# Design review: a helical minibinder against a Lactobacillus PTS subunit IIA

The starting design was a 63-residue minibinder with two helices, both resting against its target, subunit IIA of a Lactobacillus PTS sugar transporter. All structures and binding outcomes here are computed predictions, with no measurements behind them.

Target sequence: MSNKQSDLFRTKDSLFLTIDIQDAVNKENFFKRIAQKISKMTEIDKKDILQSIKGREELKNTAFYCGLAFPHIILDYPIEPKLIVCKLKNNIKDWQCIDKTMVNTCLILLISKNMTKDNASIKRMTNIFKKFADEKFVSEISKCNSAKEVKEKL

Starting design: NIRREIRRVIRAAVEYADREIERAAASGSDEAAVSETRILLYFLEYLQRALENLIARLRRRRQ

A model of the two together, with the target as the first chain:
Amino acid sequence: MSNKQSDLFRTKDSLFLTIDIQDAVNKENFFKRIAQKISKMTEIDKKDILQSIKGREELKNTAFYCGLAFPHIILDYPIEPKLIVCKLKNNIKDWQCIDKTMVNTCLILLISKNMTKDNASIKRMTNIFKKFADEKFVSEISKCNSAKEVKEKL
Amino acid sequence: NIRREIRRVIRAAVEYADREIERAAASGSDEAAVSETRILLYFLEYLQRALENLIARLRRRRQ
């Protein structure tokens, strides 16, 4: 048995979902498209996803720097926690980071507000977000050309 | 230098989250232990607020 097959199984573990968007989209259409894709992958109601991600974004921009954004989907009922890695081939020209770069990579948080049975997955997410304090790590993420490449570095 | 400021803010948020995790663990057998979800959400809110304050400070200096 190959360690590479074990690595593929770990890459396919329940925490991560990956999405690549090839065509140009604006911020509003990005959220609509991502809500549909996540709904299909998770069987969560698309309306709940869209309402949550837009509601959070309307409070405060989740775009950080180096083209990275961290949108939130926080639901009131139990769900399997997911970290959705999204890579855009074309940056979103109406979605600006603090450093004035335009968003081309998202790590989207999908969690339950009240309770999850999978606290280990939540802890993994916290540890992943801590990595973005490291400038070398951010630089490596910026060089990725697909959501799968980004996920493999997390 | 804005990237350095952002990194400093993220580091402060990480240190806060680590202290909260340590405090929750020190509670011992308390049945009301802090959940990992609450820690994650508070970390993200702390990070967002700290970055917002940084942005406001930088905008004042530019004009």
């Amino acid at each position: 048995m190959s360690n590479k097959q074990s690595d593929l199984f770990r890459t396919k573990d329940s925490l991560f979902l990956t999405i690549d968007i090839q065509d140009a989209v604006n911020k509003e259409n990005f959220f609509k498209r991502i809500a549909q894709k996540i709904s299909k992958m998770t069987e969560i109601d698309k309306k709940d996803i869209l309402q949550s991600i837009k509601g959070r974004e309307e409070l405060k921009n989740t775009a950080f720097y180096c083209g990275l954004a961290f949108p939130h989907i926080i639901l009131d009922y139990p769900i399997e926690p997911k970290l959705i890695v999204c890579k855009l081939k074309n940056n979103i020209k109406d979605w600006q980071c603090i450093d004035k770069t335009m968003v081309n990579t998202c790590l989207i948080l999908l969690i339950s507000k009240n309770m999850t049975k999978d606290n280990a997955s939540i802890k993994r997410m916290t540890n992943i977000f801590k990595k973005f304090a490291d400038e070398k790590f951010v630089s490596e993420i910026s060089k990725c050309n697909s959501a799968k490449e980004v996920k493999e570095k997390l | 230098n804005i990237r350095r400021e952002i990194r400093r803010v993220i580091r402060a948020a990480v240190e806060y989250a680590d202290r909260e995790i340590e405090r929750a663990a020190a509670s011992g057998s308390d049945e009301a232990a802090v959940s990992e979800t609450r820690i994650l959400l508070y970390f993200l809110e702390y990070l967002q607020r700290a970055l917002e304050n940084l942005i406001a400070r930088l905008r004042r200096r530019r004009q």

Helix 2 supplied most of the interface. Its Leu40 sat in a largely hydrophobic patch of the target, its Leu47 and Leu51 met target Phe64, and its Gln48 and Glu52 reached target Arg56 and Lys60, respectively. Helix 1 ran past target Tyr65, Ala133 and Lys130.

Each variant was built on and compared with the parent, meaning the best design up to that point. All substitutions were in the binder.

## D18A

Binder Asp18, on helix 1, formed a salt bridge with target Lys130. Under the D18A variant, interaction with the target was predicted to be disfavoured. No reliable pose emerged, but alanine has no charge, so loss of the ion pair was a likely cause.

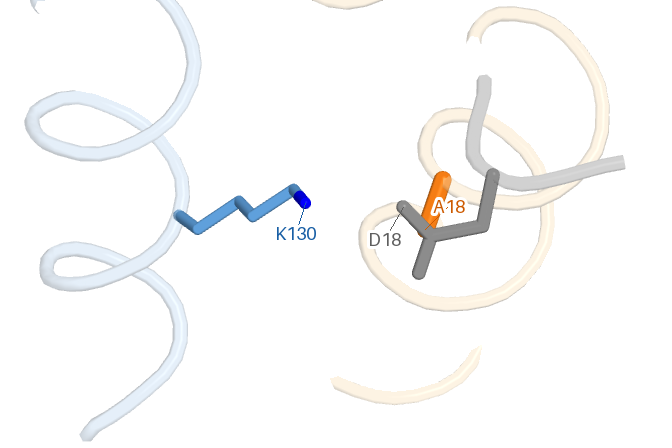
D18A beside target Lys130, with the old side chain in gray, the new one in orange and the target in blue. Each close-up shows one of several predicted models, with close polar atoms joined by dashes; only those that persist from model to model count as bonds in the text.

## D18H

Histidine next replaced the same aspartate, the partner of target Lys130. Model output for D18H indicated impaired binding, and the binder's placement was uncertain. Histidine is polar but mostly neutral, so both substitutions here suggested that the negative charge mattered.

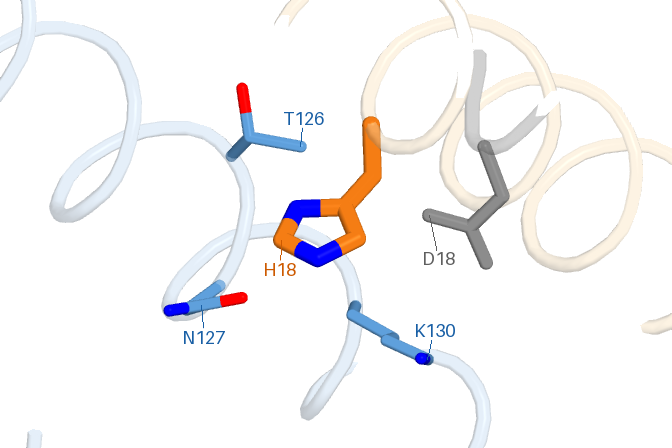
D18H with target Thr126, Asn127 and Lys130.

## L47G

Binder Leu47, on helix 2, lay against target Phe64. Introducing L47G was predicted to lower binding, and it gave no dependable complex. Glycine probably both removed a hydrophobic contact and loosened the helix.

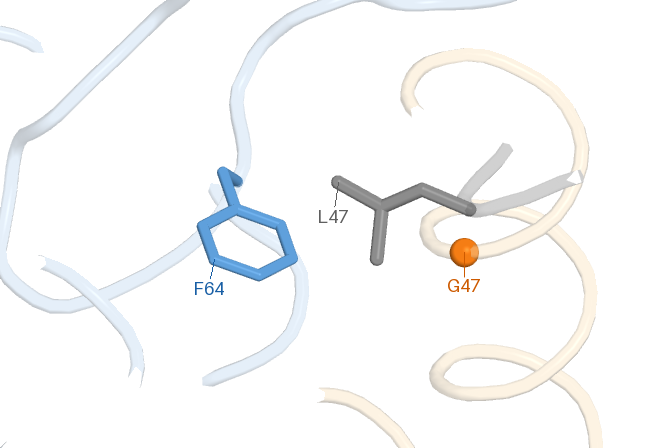
L47G beside target Phe64.

## I2L

Binder Ile2, at the start of helix 1, had no consistent contact with the target in this parent. With I2L, the predicted interaction was essentially unaffected, and the parent was kept. Leucine also found no lasting partner, which may explain the indifference. Elsewhere, binder Glu36 lost contact with target Asn119.

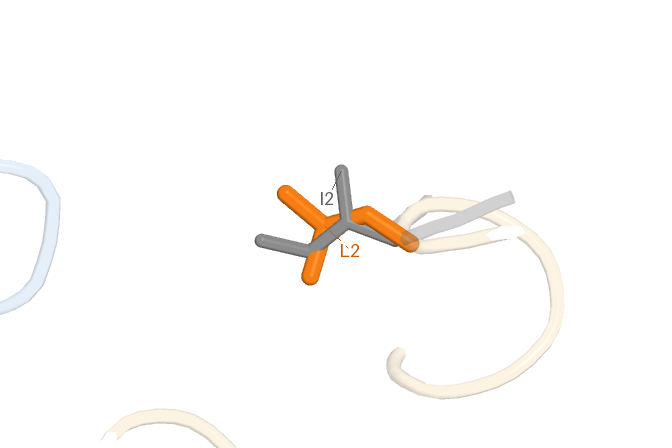
I2L, with the old binder laid onto the new pose and no target residue close enough to draw.

## L41R

Binder Leu41 touched target Ile74 and Ile111. For L41R, the model reported impaired binding and could not place the binder with confidence. A long, charged side chain was presumably a poor match for these isoleucines, which offer nothing to offset a buried charge.

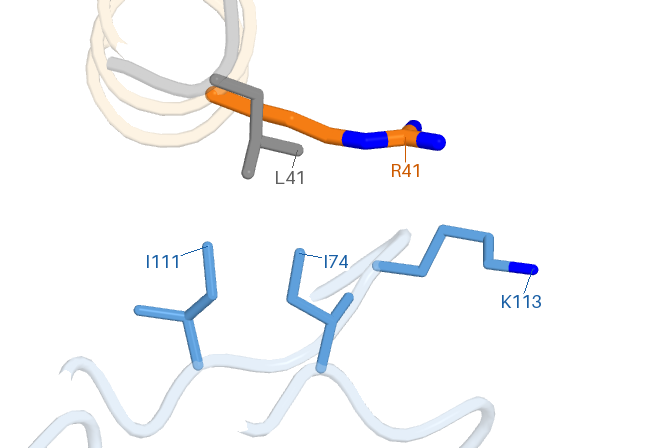
L41R with target Ile74, Ile111 and Lys113.

## L40T

Binder Leu40 nestled among target Leu109, Ile122, Met125, Thr126 and Phe129. Introducing L40T lowered predicted binding and left the pose unresolved. Threonine is shorter, more polar and less suited to a helix, so it probably filled this patch poorly.

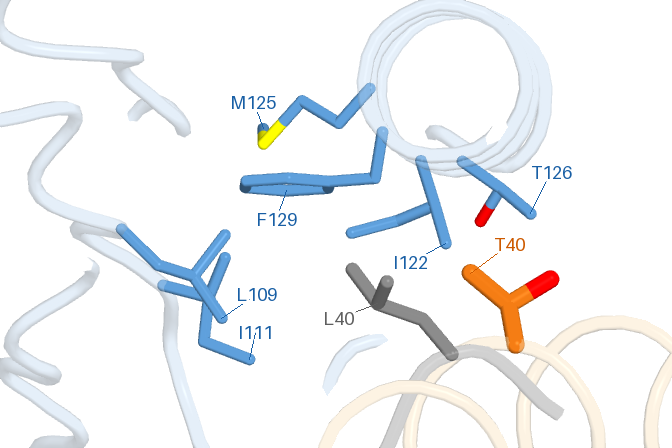
L40T among target Leu109, Ile111, Ile122, Met125, Thr126 and Phe129.

## I10V, L41V and L47F

In the parent, binder Ile10 touched target Ala133, Leu41 met target Ile74 and Ile111, and Leu47 met target Phe64. With I10V, L41V and L47F together, the computed interaction was disfavoured, and no trustworthy pose resulted. The valines may have left gaps, or the phenylalanine may have crowded its neighbours, but the effects could not be separated.

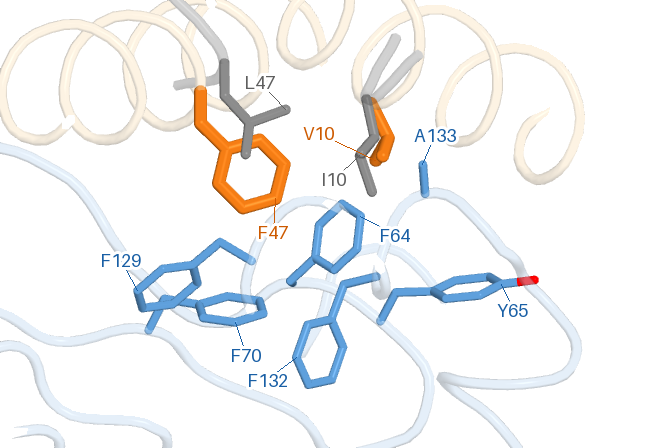
I10V and L47F with target Phe64, Tyr65, Phe70, Phe129, Phe132 and Ala133.

## F43W

Binder Phe43 rested on target Phe129. Model output for F43W pointed to impaired binding, without a well-defined complex. Tryptophan preserves aromatic character, so the difficulty may have been fitting its larger ring system.

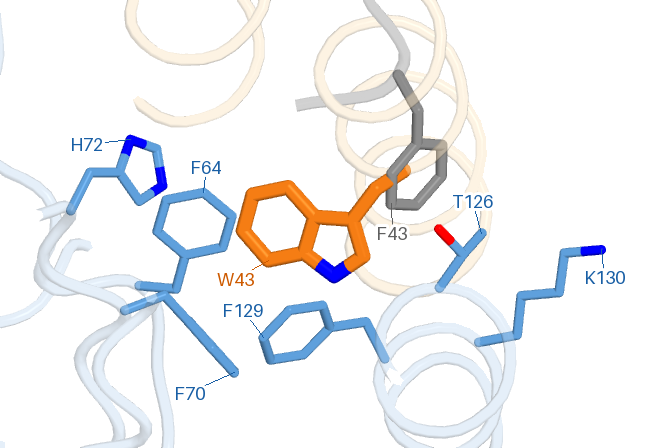
F43W with target Phe64, Phe70, His72, Thr126, Phe129 and Lys130.

## A24R

Binder Ala24, on helix 1, made no regular contact with the target. Introducing A24R was predicted to raise binding, and this variant became the parent.

Arg24 had no consistent partner at this stage either. Further along the helix, binder Arg3 gained contact with target Asp99 and binder Arg7 with target Tyr65, while binder Arg11 hydrogen-bonded to the backbone of target Ala133. Helix 1 may have settled differently, but contacts at position 24 did not explain the gain.

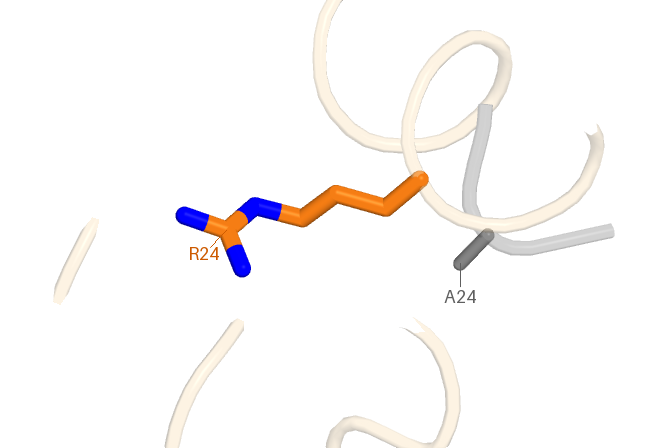
A24R, with the old binder overlaid on the new pose and no target residue near enough to show.

## Q48D

Binder Gln48 hydrogen-bonded to target Arg56 and lay against target Lys60. Under the Q48D variant, interaction was predicted to be favoured, and the substitution was carried forward. Asp48 formed a salt bridge with Arg56 and kept the Lys60 contact. An acid probably complemented this basic patch better than a neutral amide.

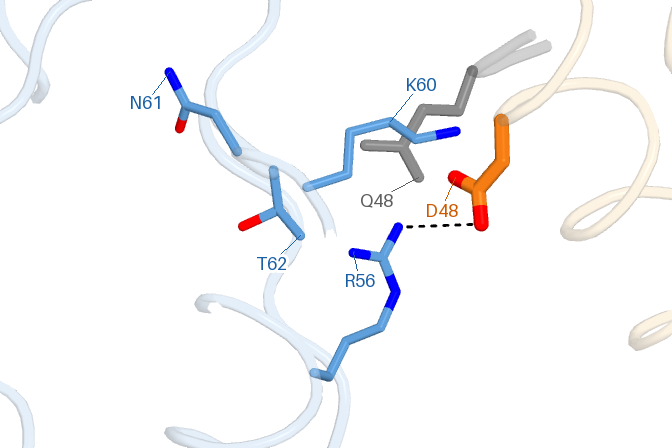
Q48D with target Arg56, Lys60, Asn61 and Thr62.

## T37V

Binder Thr37, on helix 2, touched target Lys113. Modelled binding for T37V was about unaltered, so the parent stood. Valine kept that contact and added target Ile122. The two side chains are similar in shape, and the hydroxyl apparently mattered little.

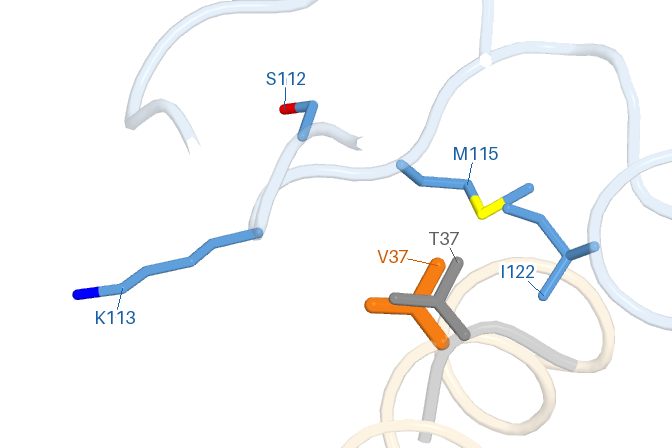
T37V with target Ser112, Lys113, Met115 and Ile122.

## I10M, E15R and E20L

Binder Ile10 by now contacted target Phe64, Phe132 and Ala133, whereas binder Glu15 and Glu20 had no stable partners on the target. Introducing I10M, E15R and E20L raised predicted binding by a large margin, and all three passed into the parent.

Met10 kept the isoleucine's contacts and also reached target Tyr65, while Arg15 and Leu20 did not consistently engage the target. Binder Leu40 regained target Met125, binder Phe43 gained target Lys130, and binder Arg7 lost a contact with target Ala133. Flexible methionine may have fitted the aromatic patch better, and removing two acids may have helped through overall charge. No variant isolated any of the three.

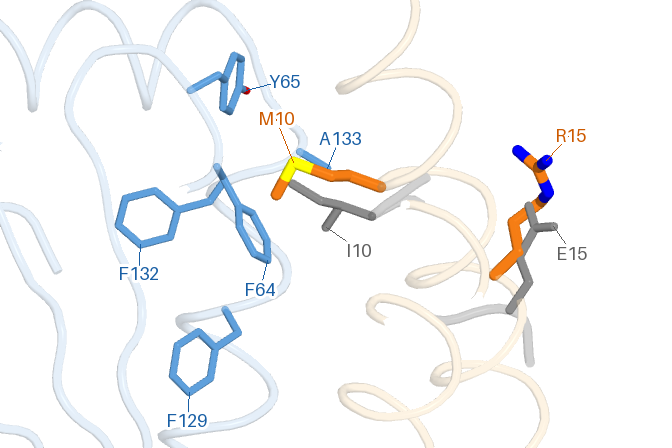
I10M and E15R with target Phe64, Tyr65, Phe129, Phe132 and Ala133.

## E36L

Binder Glu36, early in helix 2, lay against target Asp118, Ile122 and Lys123. Under the E36L variant, the modelled interaction was disfavoured. Leucine retained only Ile122. Binder Leu40 also lost target Met125 and Thr126, and binder Phe43 lost target Lys130, although binder Arg7 recovered target Ala133. Glutamate probably suited this partly charged rim and helped seat the helix.

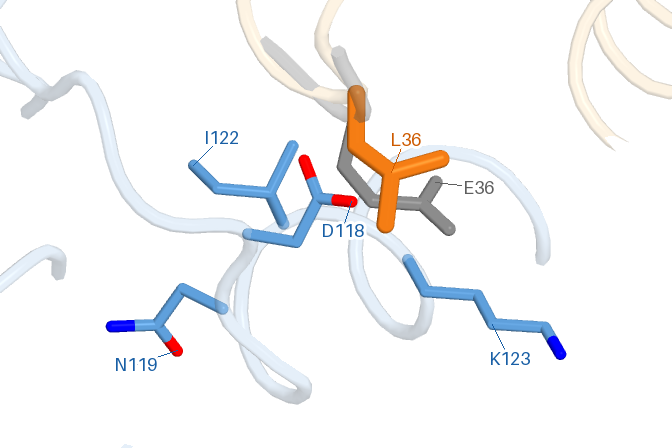
E36L with target Asp118, Asn119, Ile122 and Lys123.

## I39E, L47P and L51I

Binder Ile39 had no persistent target contact, while binder Leu47 and Leu51 shared target Phe64, with Leu51 also touching target Ile98. Model output for I39E, L47P and L51I showed severely impaired binding and no credible pose. Proline disrupts helices and was the likeliest cause, in keeping with the glycine result at position 47, though the other substitutions may have contributed.

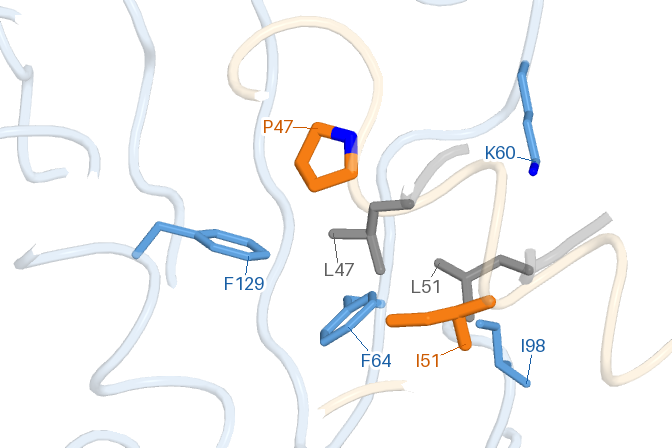
L51I and L47P with target Lys60, Phe64, Ile98 and Phe129.

## I6A, V9T and L44F

Binder Ile6 touched target Tyr65 and Ile98, binder Val9 had no regular partner, and binder Leu44 met target His72. Introducing I6A, V9T and L44F was predicted to leave binding roughly intact, and none was adopted.

Ala6 touched target Phe64 and Tyr65, Thr9 remained unengaged, and Phe44 reached target Phe70, His72 and Phe129. Binder Met10, Phe43 and Leu51 lost target Tyr65, Lys130 and Ile98, respectively. Gains and losses may have cancelled.

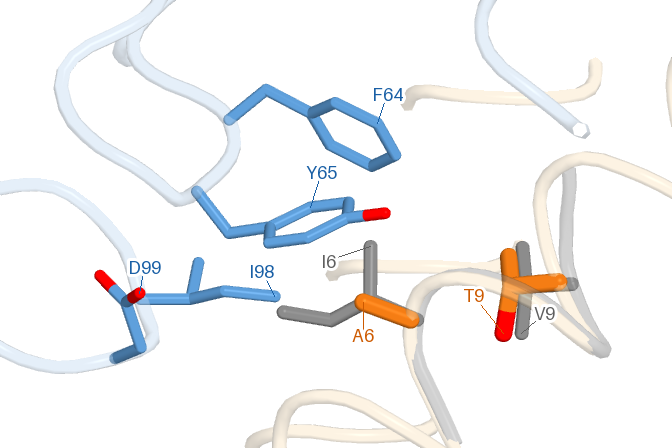
I6A and V9T with target Phe64, Tyr65, Ile98 and Asp99.

## R62E

Binder Arg62, at the end of helix 2, sat near the similarly charged target Lys100. Under the R62E variant, the computed interaction was largely unaffected, and the parent was retained. Glutamate removed the like-charge pairing but formed no lasting contact, suggesting that any repulsion there had cost little.

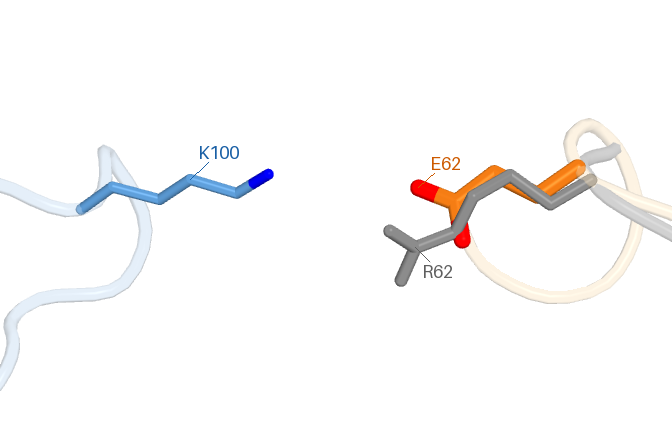
R62E beside target Lys100.

## The final design: I10M, E15R, E20L, A24R and Q48D

Best design overall: NIRREIRRVMRAAVRYADRLIERRAASGSDEAAVSETRILLYFLEYLDRALENLIARLRRRRQ

With these five substitutions, the design was predicted to bind far better than the start, and its interface was modelled with confidence. Binder Asp18 and Asp48 kept their salt bridges. In this complex, binder Arg3, Arg7 and Arg24 also paired with target Asp99, Glu135 and Asp118, respectively. The last pair offered a possible reason for the benefit of A24R, although it had not appeared when that substitution was made.

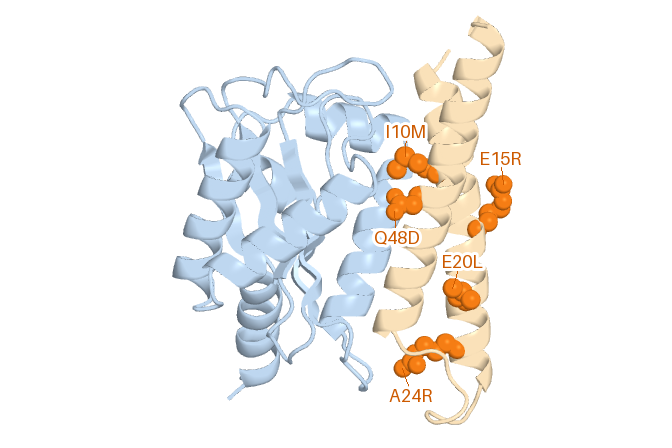
The whole final complex, with the target pale blue, the binder pale orange and side chains that differ from the start as orange spheres.

## What this target wants from a binder

The predictions favoured a hydrophobic face on helix 2, with Leu40 in the patch around target Ile122 and Met125, Phe43 on target Phe129, and Leu47 and Leu51 on target Phe64. Leucine was also preferred to arginine at position 41, although it was not among the final contacts. On helix 1, Met10 lay among the target's aromatic residues, but its predicted benefit was seen only together with Arg15 and Leu20.

Around that core, the predictions favoured charged side chains: aspartate at 18 for target Lys130, aspartate at 48 for target Arg56, glutamate at 36 near target Lys123, and arginine at 24. Positions 2, 37 and 62 tolerated the substitutions tried, as did 6, 9 and 44 when changed together. The predictions argued against removing the acids at 18 or 36, putting a small polar residue at 40, adding a positive charge at 41, enlarging the ring at 43, or placing a helix breaker at 47.